The target here is SecB, a bacterial chaperone that keeps proteins unfolded until they are exported. The site is a mixed surface. Phe25, Phe104, Met112, Phe116 and Ile120 offer broad greasy contact, and Pro23, Pro123 and Tyr124 add flatter patches. Charged residues are interspersed: Arg126 is positive, while Glu127, Asp149 and Glu153 are negative. A binder has to cover the greasy part with side chains that fit, yet still satisfy the polar groups around it. All the structures and outcomes described here are computed by a prediction model; nobody has measured binding in an assay.

The target sequence: MVQQKTQKPEETEKKEAVKSEGPEFAIQRLYVKDLSLETPNTPKIFLEAWEPQMNMDIGTDAGLVLEEGVREVVLKVTVTVKVKDKVAFLVEVKQAGIFMLKGFTEEQLHHMLGSFCPNILYPYAREVVTDAVVRAGFPQLYLAPVNFDALYEQQKEAKAKSAKKE

The binder is an 81-residue helical minibinder, and helices 2 and 3 supply the positions that matter in this story. In its starting form, the model cannot place it on the target with any confidence.

The starting binder sequence: QSEEEELKRQKELFKKKMKEAKEEYEELKEKGKLGEAEVEMYENIMEEAQKLYEKYAAQGKSPIFAIIMLYMLFYLLKQAQ

Predicted complex (target, then binder):
């Protein structure tokens, strides 16, 4: 398949048409920063009936600034699947993107980095995890959708409670 | 008065932009221009923008974050062409 997303800018110069009133946003690059796959109980785990119990853990990091208005956002998705209390596989992906984010207030920027950007990254991370699971020889699993706005609000509230504990 | 007019303008703007984004998204999808991850990404953004709009509208507050999400969605859709 030759449908390759080139890393070159698109030939269309239509960015200006969509930013008449607002801040600027662009995805400059999407990449897998890290991927690990472990199958600690193969081959014997394949003898068990396939009754998977999945746990998914999600983290985000937006701290690396490349230049003014341009930073890396990393979404870490860790999926552990067990069968009869034995680990069938563990997959961890760090799905990254370089985002241009200019013209936002500080509050808007934090919301973008904590919710919107991870929301963009998650489908790509899910694709990586899904491929790794099939490559590991296990039946395909579907990752649940994630409400990143709710996660962002929870983290913001928890931080506020910690600050009041002074 | 001018605050109420601005809120009404923002609500009308959100509805217009959401309709335009859905139309452009469906066109790209039918042309086969979007991979599976991109389809999921765009649908998630539209769903989140709509939920955020409804949340703030129910509170009588400006839907500015939902509008921002739509401008960014539109930016992404134009890049996909």
């Amino acid at each position: 398949m030759v449908q390759q997303k080139t890393q070159k800018p698109e030939e269309t110069e239509k960015k200006e048409a969509v930013k008449s009133e607002g801040p600027e946003f662009a995805i400059q690059r999407l990449y897998v920063k890290d991927l690990s796959l472990e199958t600690p109980n193969t081959p014997k785990i394949f003898l068990e009936a396939w009754e998977p119990q999945m746990n998914m853990d999600i983290g985000t990091d937006a701290g690396l600034v490349l230049e003014e208005g341009v930073r890396e956002v990393v979404l870490k998705v860790t999926v552990t699947v067990k069968v009869k209390d034995k680990v069938a596989f563990l997959v961890e992906v760090k799905q990254a993107g370089i985002f241009m984010l200019k013209g936002f207030t500080e509050e808007q920027l934090h919301h973008m980095l904590g919710s919107f950007c991870p929301n963009i990254l998650y489908p790509y991370a899910r694709e990586v995890v899904t491929d790794a699971v099939v490559r590991a020889g296990f039946p395909q699993l579907y990752l649940a959708p994630v409400n990143f706005d709710a996660l962002y609000e929870q983290q913001k509230e928890a931080k506020a409670k910690s600050a009041k504990k002074e | 008065q001018s605050e109420e007019e601005e809120l009404k303008r923002q609500k009308e703007l959100f509805k217009k932009k959401m309709k335009e984004a859905k139309e452009e998204y469906e066109e790209l999808k039918e042309k086969g221009k979007l991979g599976e991850a991109e389809v999921e990404m765009y649908e998630n953004i539209m769903e989140e923008a709509q939920k955020l709009y409804e949340k703030y509208a129910a509170q009588g507050k400006s839907p500015i974050f939902a509008i921002i999400m739509l401008y960014m969605l539109f930016y992404l859709l134009k890049q996909a062409q």

The first variant carries two mutations, Ala37Val on helix 2 and Ile68Leu on helix 3. Should both be made, recognition of the target is predicted to improve. With no reliable starting pose, there are no old contacts to compare. In the new model, the binder's Val37 rests against the target's Pro123, Tyr124 and Glu127, while Leu68 sits against Gln108. Valine offers more greasy surface than alanine, which may help at position 37, but the two changes came together and can't be credited separately. Both enter the parent sequence.

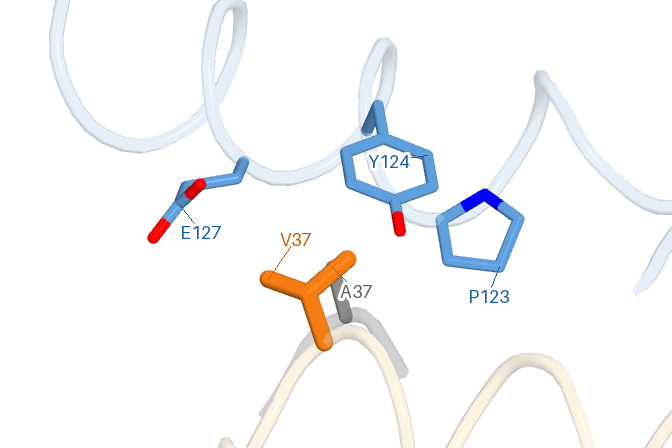
The Ala37Val mutation beside target residues Pro123, Tyr124 and Glu127, with the old side chain in gray, the new one in orange and the target's residues in blue. Each close-up shows one of several predicted models, with close polar atoms joined by dashes; some don't hold up in repeat predictions, and the text doesn't count them.

Next comes Ile45Leu, on helix 2. Applied to the parent sequence, it is predicted to favor binding. Ile45 touches only the target's Phe116; Leu45 reaches Phe116, Asn119 and Ile120. Elsewhere, the binder's Leu76 gains contact with Phe116, while Tyr75 loses its contact and hydrogen bond with Pro23. A likely reading is that the wider greasy contact outweighs that loss. Leu45 is kept.

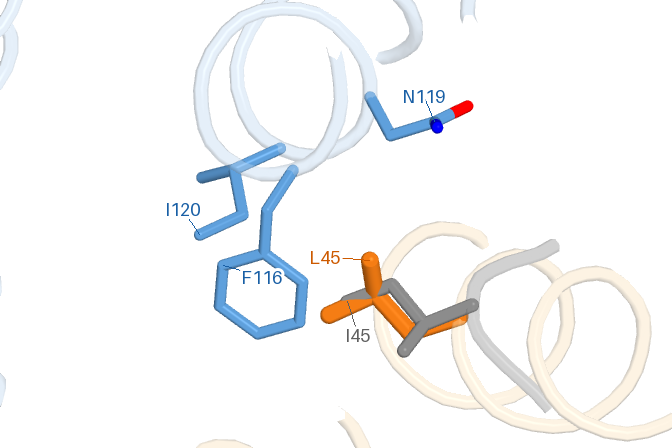
Ile45Leu next to target residues Phe116, Asn119 and Ile120.

Another variant pairs Val37Tyr with Phe65Asn. In this double variant, the predicted interaction with the target is drastically weakened, and the model no longer finds a pose it trusts. Before the change, Val37 touches Pro123, Tyr124 and Glu127, and the binder's Phe65 lies against His111. Tyrosine is much bulkier than valine, and asparagine gives up phenylalanine's greasy ring, so either swap could be to blame. The parent sequence keeps Val37 and Phe65.

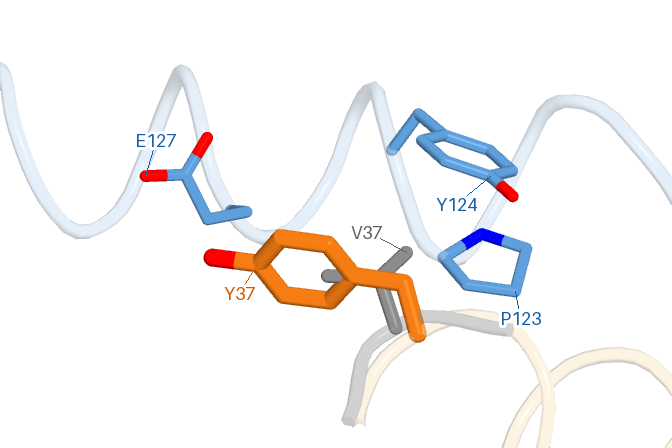
Val37Tyr at the patch formed by target residues Pro123, Tyr124 and Glu127.

Met72Val is a single mutation in the middle of helix 3. Should it be made, recognition of the target is expected to deteriorate. Met72 spans five target residues: Pro23, Phe25, Phe104, Met112 and Phe116. Val72 holds on to just Phe25 and Phe116, and the binder's Leu76 loses Phe116 as well. The shorter side chain probably leaves part of the greasy surface uncovered. Met72 stays.

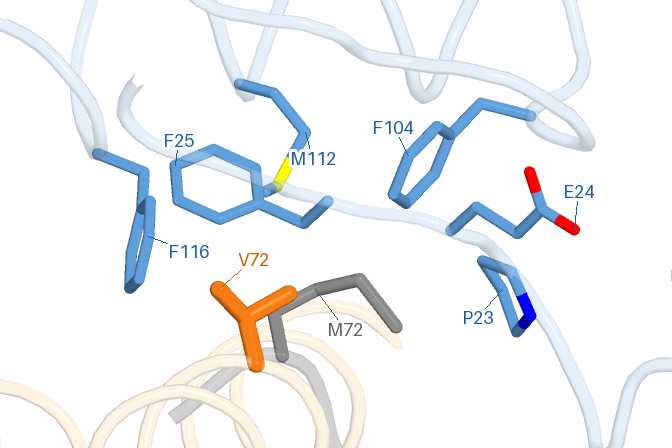
Met72Val among target residues Pro23, Glu24, Phe25, Phe104, Met112 and Phe116.

Two conservative changes on helix 2 follow, Val37Ile and Glu40Asp. Applied together to the parent sequence, they are predicted to be binding-neutral. Ile37 meets the same Pro123, Tyr124 and Glu127 as Val37 did. Asp40 still touches Pro123 and keeps the salt bridge to the target's Arg126. Greasy stays greasy and negative stays negative, which fits the flat result. With nothing gained, the parent sequence is left alone.

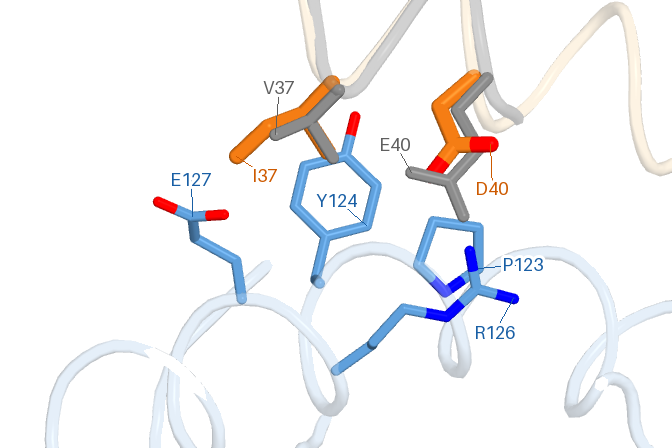
Val37Ile and Glu40Asp facing target residues Pro123, Tyr124, Arg126 and Glu127.

Gln79Trp places a large aromatic ring near the end of helix 3. In the Gln79Trp variant, the modelled interaction with the target is weakened. That is surprising from the contacts alone: Gln79 makes only loose contact with Phe25, Ala26 and Ile27, whereas Trp79 presses on Ile27 and hydrogen-bonds to its backbone. The binder's Tyr75 also gains a hydrogen bond to the backbone of Pro23. However, the whole pose shifts, perhaps to make room for the bulk, and the listed contacts don't show what that costs. Gln79 remains.

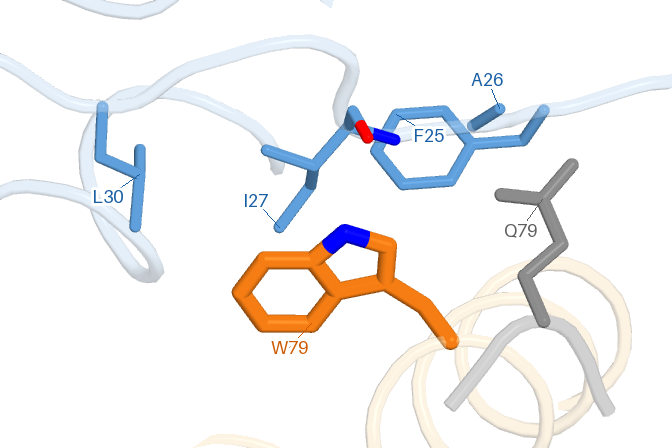
Gln79Trp near target residues Phe25, Ala26, Ile27 and Leu30.

The next pair is Lys31Ala on helix 1 and Leu73Ile on helix 3. Should both be made, recognition of the target is predicted to improve. Position 31 has no steady contact with the target before or after. At position 73, leucine only grazes Phe116, while isoleucine settles firmly against it. That makes Ile73 the more visible contributor at the interface, though the pair was not split. Both mutations join the parent sequence.

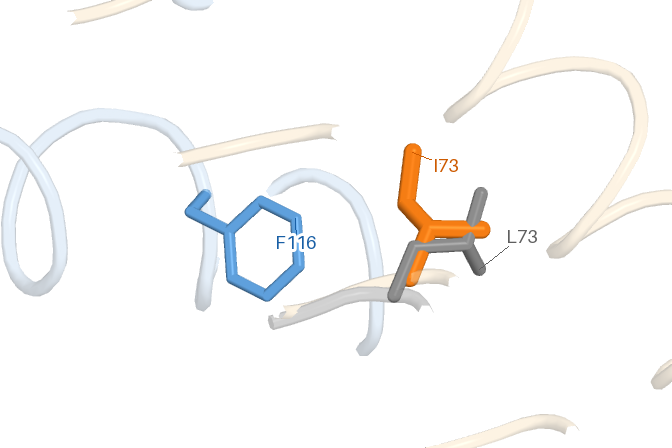
Leu73Ile against target residue Phe116.

Met41Phe and Leu76Ser are then tried together, on helices 2 and 3. Applied to the parent sequence, the pair is predicted to disfavor binding severely, and the confident pose disappears. Met41 had been touching the target's Ile120, and Leu76 had been touching Phe25, Ile27 and Phe116. Serine is small and polar, a poor match for those three greasy residues, but the rigid ring at position 41 may also contribute. Neither change is carried forward.

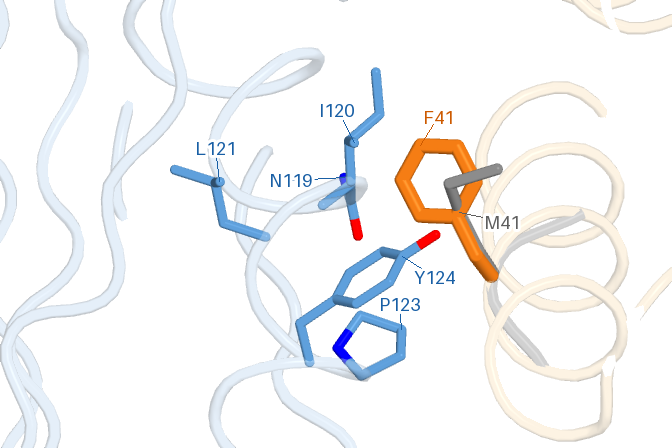
Met41Phe, laid onto the earlier design's pose, near target residues Asn119, Ile120, Leu121, Pro123 and Tyr124.

Leu45Phe and Lys55Asn both fall on helix 2. In this variant, the predicted interaction with the target is greatly weakened, again with no trustworthy pose. Leu45 had covered Phe116, Asn119 and Ile120, and Lys55 had formed salt bridges with the target's Asp149 and Glu153. Phenylalanine may be too bulky for the space leucine fills, and asparagine has no charge to offer the two acids. The pair can't tell us which matters more. Leu45 and Lys55 stay.

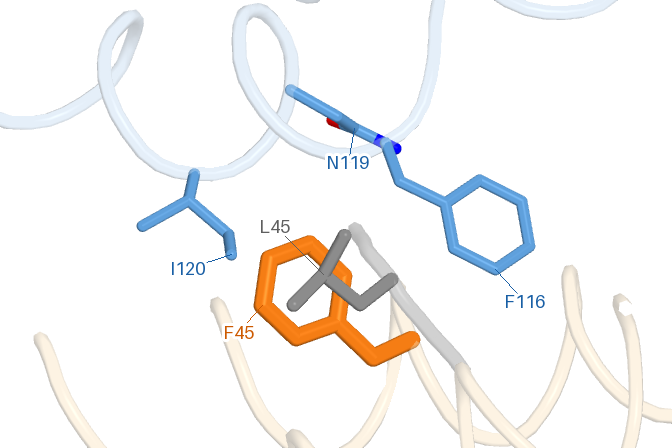
Leu45Phe beside target residues Phe116, Asn119 and Ile120.

Leu45Ala and Leu76Thr trim two leucines at once. Should both be made, recognition of the target is expected to deteriorate sharply, and the pose is lost. The parent's Leu45 meets Phe116, Asn119 and Ile120; its Leu76 meets Phe25, Ile27 and Phe116. Alanine and threonine both offer less greasy surface, so a weakened core on both helices is a reasonable inference, with the blame undivided. The parent sequence retains both leucines.

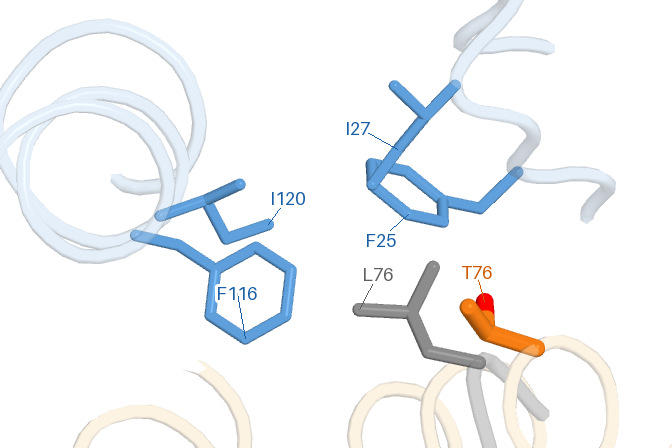
Leu76Thr by target residues Phe25, Ile27, Phe116 and Ile120.

Lys55Gly tests position 55 by itself. Applied to the parent sequence, it is predicted to be binding-neutral. The salt bridges to Asp149 and Glu153 vanish, and Gly55 has no steady contact with the target. Meanwhile, the binder's Leu52 picks up Asp149, and Phe65 trades Glu107 and Gln108 for Met112. These rearrangements may offset the lost charge pairing. Lys55 is kept all the same.

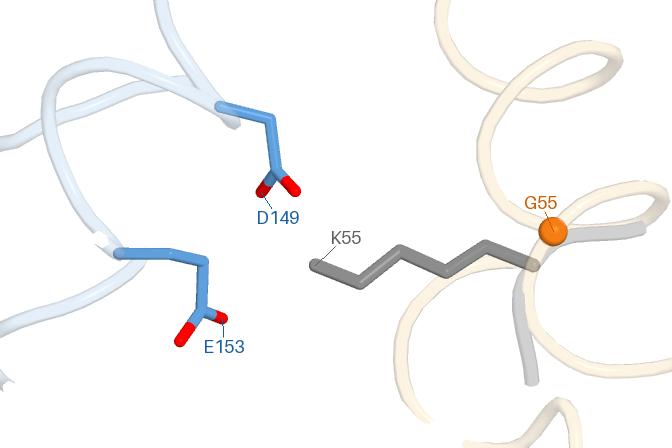
Lys55Gly opposite target residues Asp149 and Glu153.

Met72Leu and Ile73Leu change neighboring residues on helix 3. In this variant, the modelled interaction with the target is weakened by a wide margin. Leu72 keeps Phe104, Met112 and Phe116 but loses Pro23 and Phe25. Leu73 merely brushes Phe116, which Ile73 had held firmly, and the binder's Leu68 lets go of Pro23. Reduced greasy contact is the plausible cause, shared between the two mutations. Met72 and Ile73 remain.

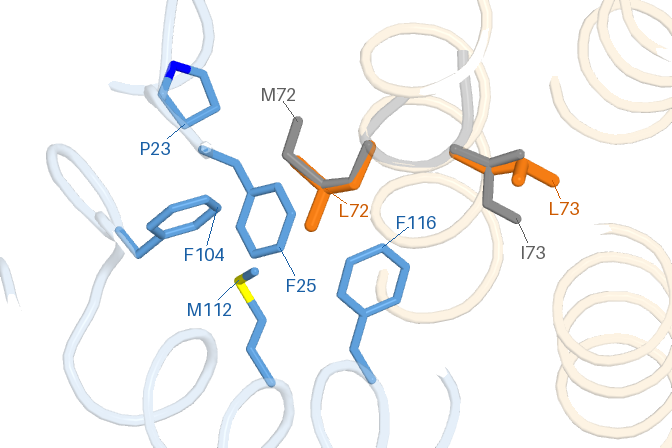
Met72Leu and Ile73Leu around target residues Pro23, Phe25, Phe104, Met112 and Phe116.

Ile73Val is a smaller step at the same position. Should it be made, recognition of the target is predicted to continue unaltered. Val73 still packs against Phe116, just as Ile73 does. The two side chains are similar in shape and equally greasy, so losing one carbon seems to matter little here. The parent sequence keeps Ile73.

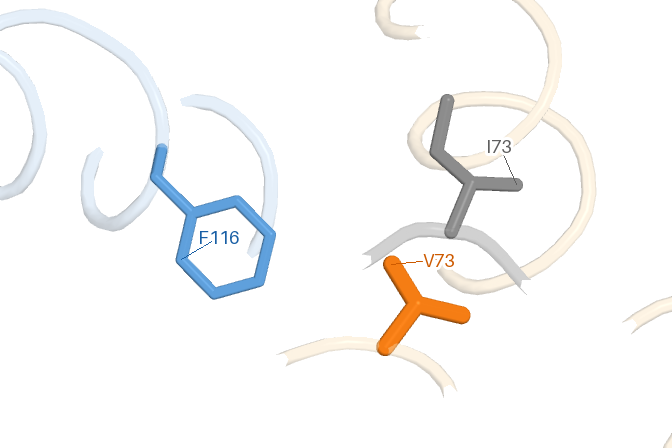
Ile73Val at target residue Phe116.

Leu52Gln swaps a greasy side chain on helix 2 for a polar one. Applied to the parent sequence, it is predicted to favor binding. Leu52 rests on the target's His111; Gln52 lies more loosely near His111 and Asp149. The binder's Phe65 also turns from Glu107 and Gln108 to Met112. A polar side chain is probably better company for histidine and aspartate than leucine is. Gln52 is adopted.

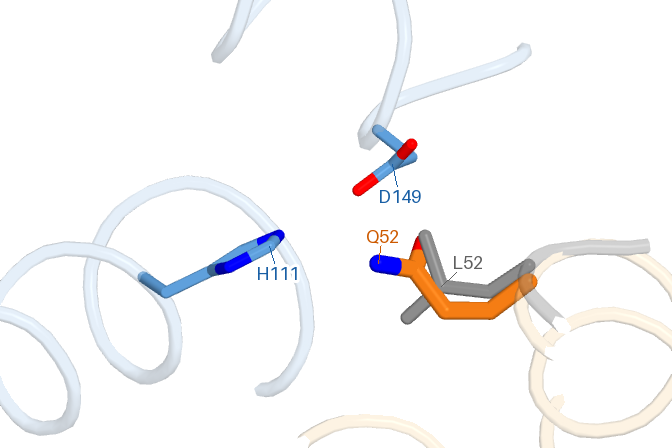
Leu52Gln between target residues His111 and Asp149.

Met72Val now returns, this time with Tyr75Ile, also on helix 3. In this variant, the predicted interaction with the target is strengthened. Val72 touches Phe25, Phe104, Met112 and Phe116, giving up only Pro23. Tyr75 had leaned on Glu24, while Ile75 sits loosely by Pro23 and Phe25. The binder's Tyr71 now reaches Gly22 and Pro23. Replacing the bulky Tyr75 may allow this rearrangement, but Tyr75Ile was never tried alone, and the parent sequence had also changed since valine's first test. Both mutations are carried forward.

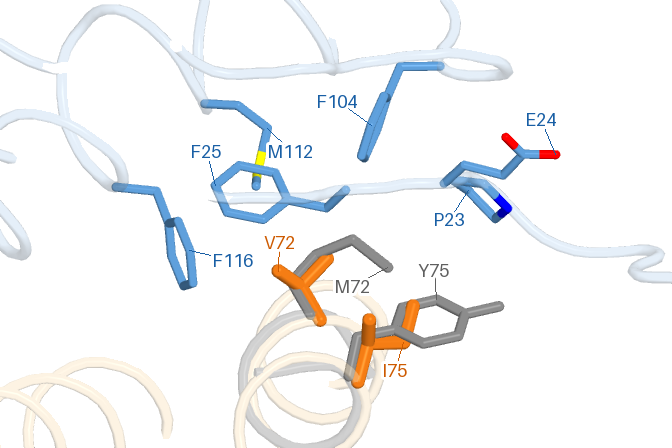
Met72Val and Tyr75Ile among target residues Pro23, Glu24, Phe25, Phe104, Met112 and Phe116.

Finally, Lys55Arg on helix 2 is combined with Leu68Phe on helix 3. Should both be made, recognition of the target is expected to deteriorate. Arg55 preserves the salt bridge to Asp149. Phe68 keeps Phe104 and Gln108 and gains Met112, but loses Pro23. Around it, the binder's Phe65 loses Met112 and Met69 loses Phe116. The larger ring probably crowds its neighbors, though the pair was not separated. Lys55 and Leu68 stay.

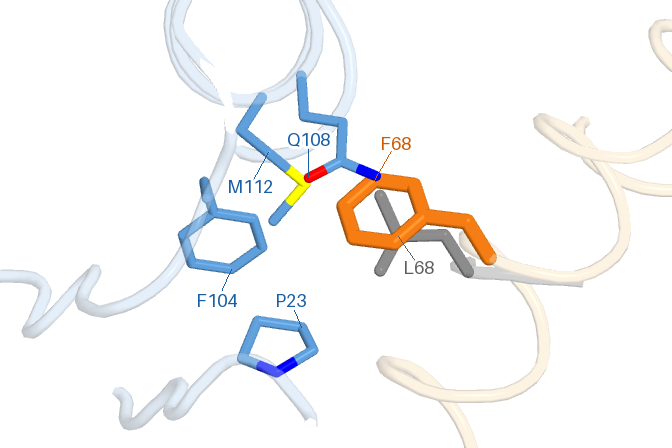
Leu68Phe near target residues Pro23, Phe104, Gln108 and Met112.

The best design is therefore the one carrying Val37, Leu68, Leu45, Ala31, Ile73, Gln52, Val72 and Ile75. It is predicted to bind far better than the starting sequence, in a pose the model now holds with confidence.

The final binder sequence: QSEEEELKRQKELFKKKMKEAKEEYEELKEAGKLGEVEVEMYENLMEEAQKQYEKYAAQGKSPIFAILMLYVIFILLKQAQ

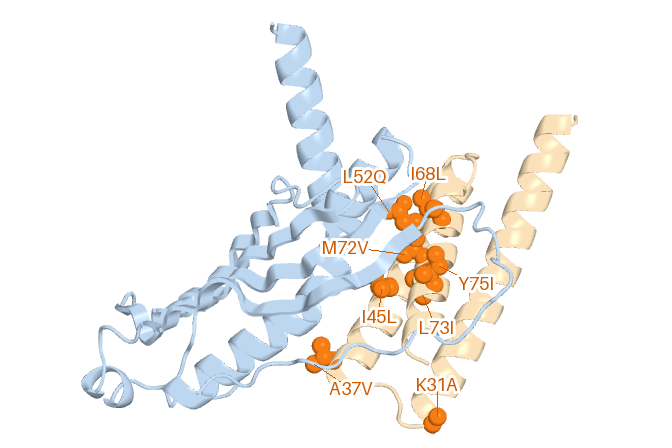
The whole final complex, with the target in pale blue, the binder in pale orange and the side chains that differ from the start shown as orange spheres.

What does this target want? The predictions favor a greasy core shared by two helices. On helix 2, position 45 suits leucine better than isoleucine, and the variants with phenylalanine or alanine there fared badly, each alongside a second mutation. Position 37 takes valine or isoleucine equally well against Pro123 and Tyr124. Met41 covers Ile120.

On helix 3, Phe65, Leu68, Met69, Val72, Ile73 and Leu76 cover the ground from Phe25 and Phe104 to Phe116. Position 73 accepts isoleucine or valine. Position 72 depends on context: valine did worse alone but better later, alongside Ile75. Both variants with a small polar residue at position 76 collapsed, though each had a partner mutation.

Around that core, polarity should match the target. An acid at position 40 pairs with Arg126, and Gln52 hydrogen-bonds to Asp149. Lys55 also pairs with Asp149, but glycine was tolerated there, so this charge looks helpful rather than essential. Tyr71 and Gln79 hydrogen-bond to the backbone of Pro23 and Phe25, respectively.

The predictions advise against adding bulk simply to gain contact: Trp79 gained contacts and still did worse. They also advise against judging a mutation apart from its neighbors.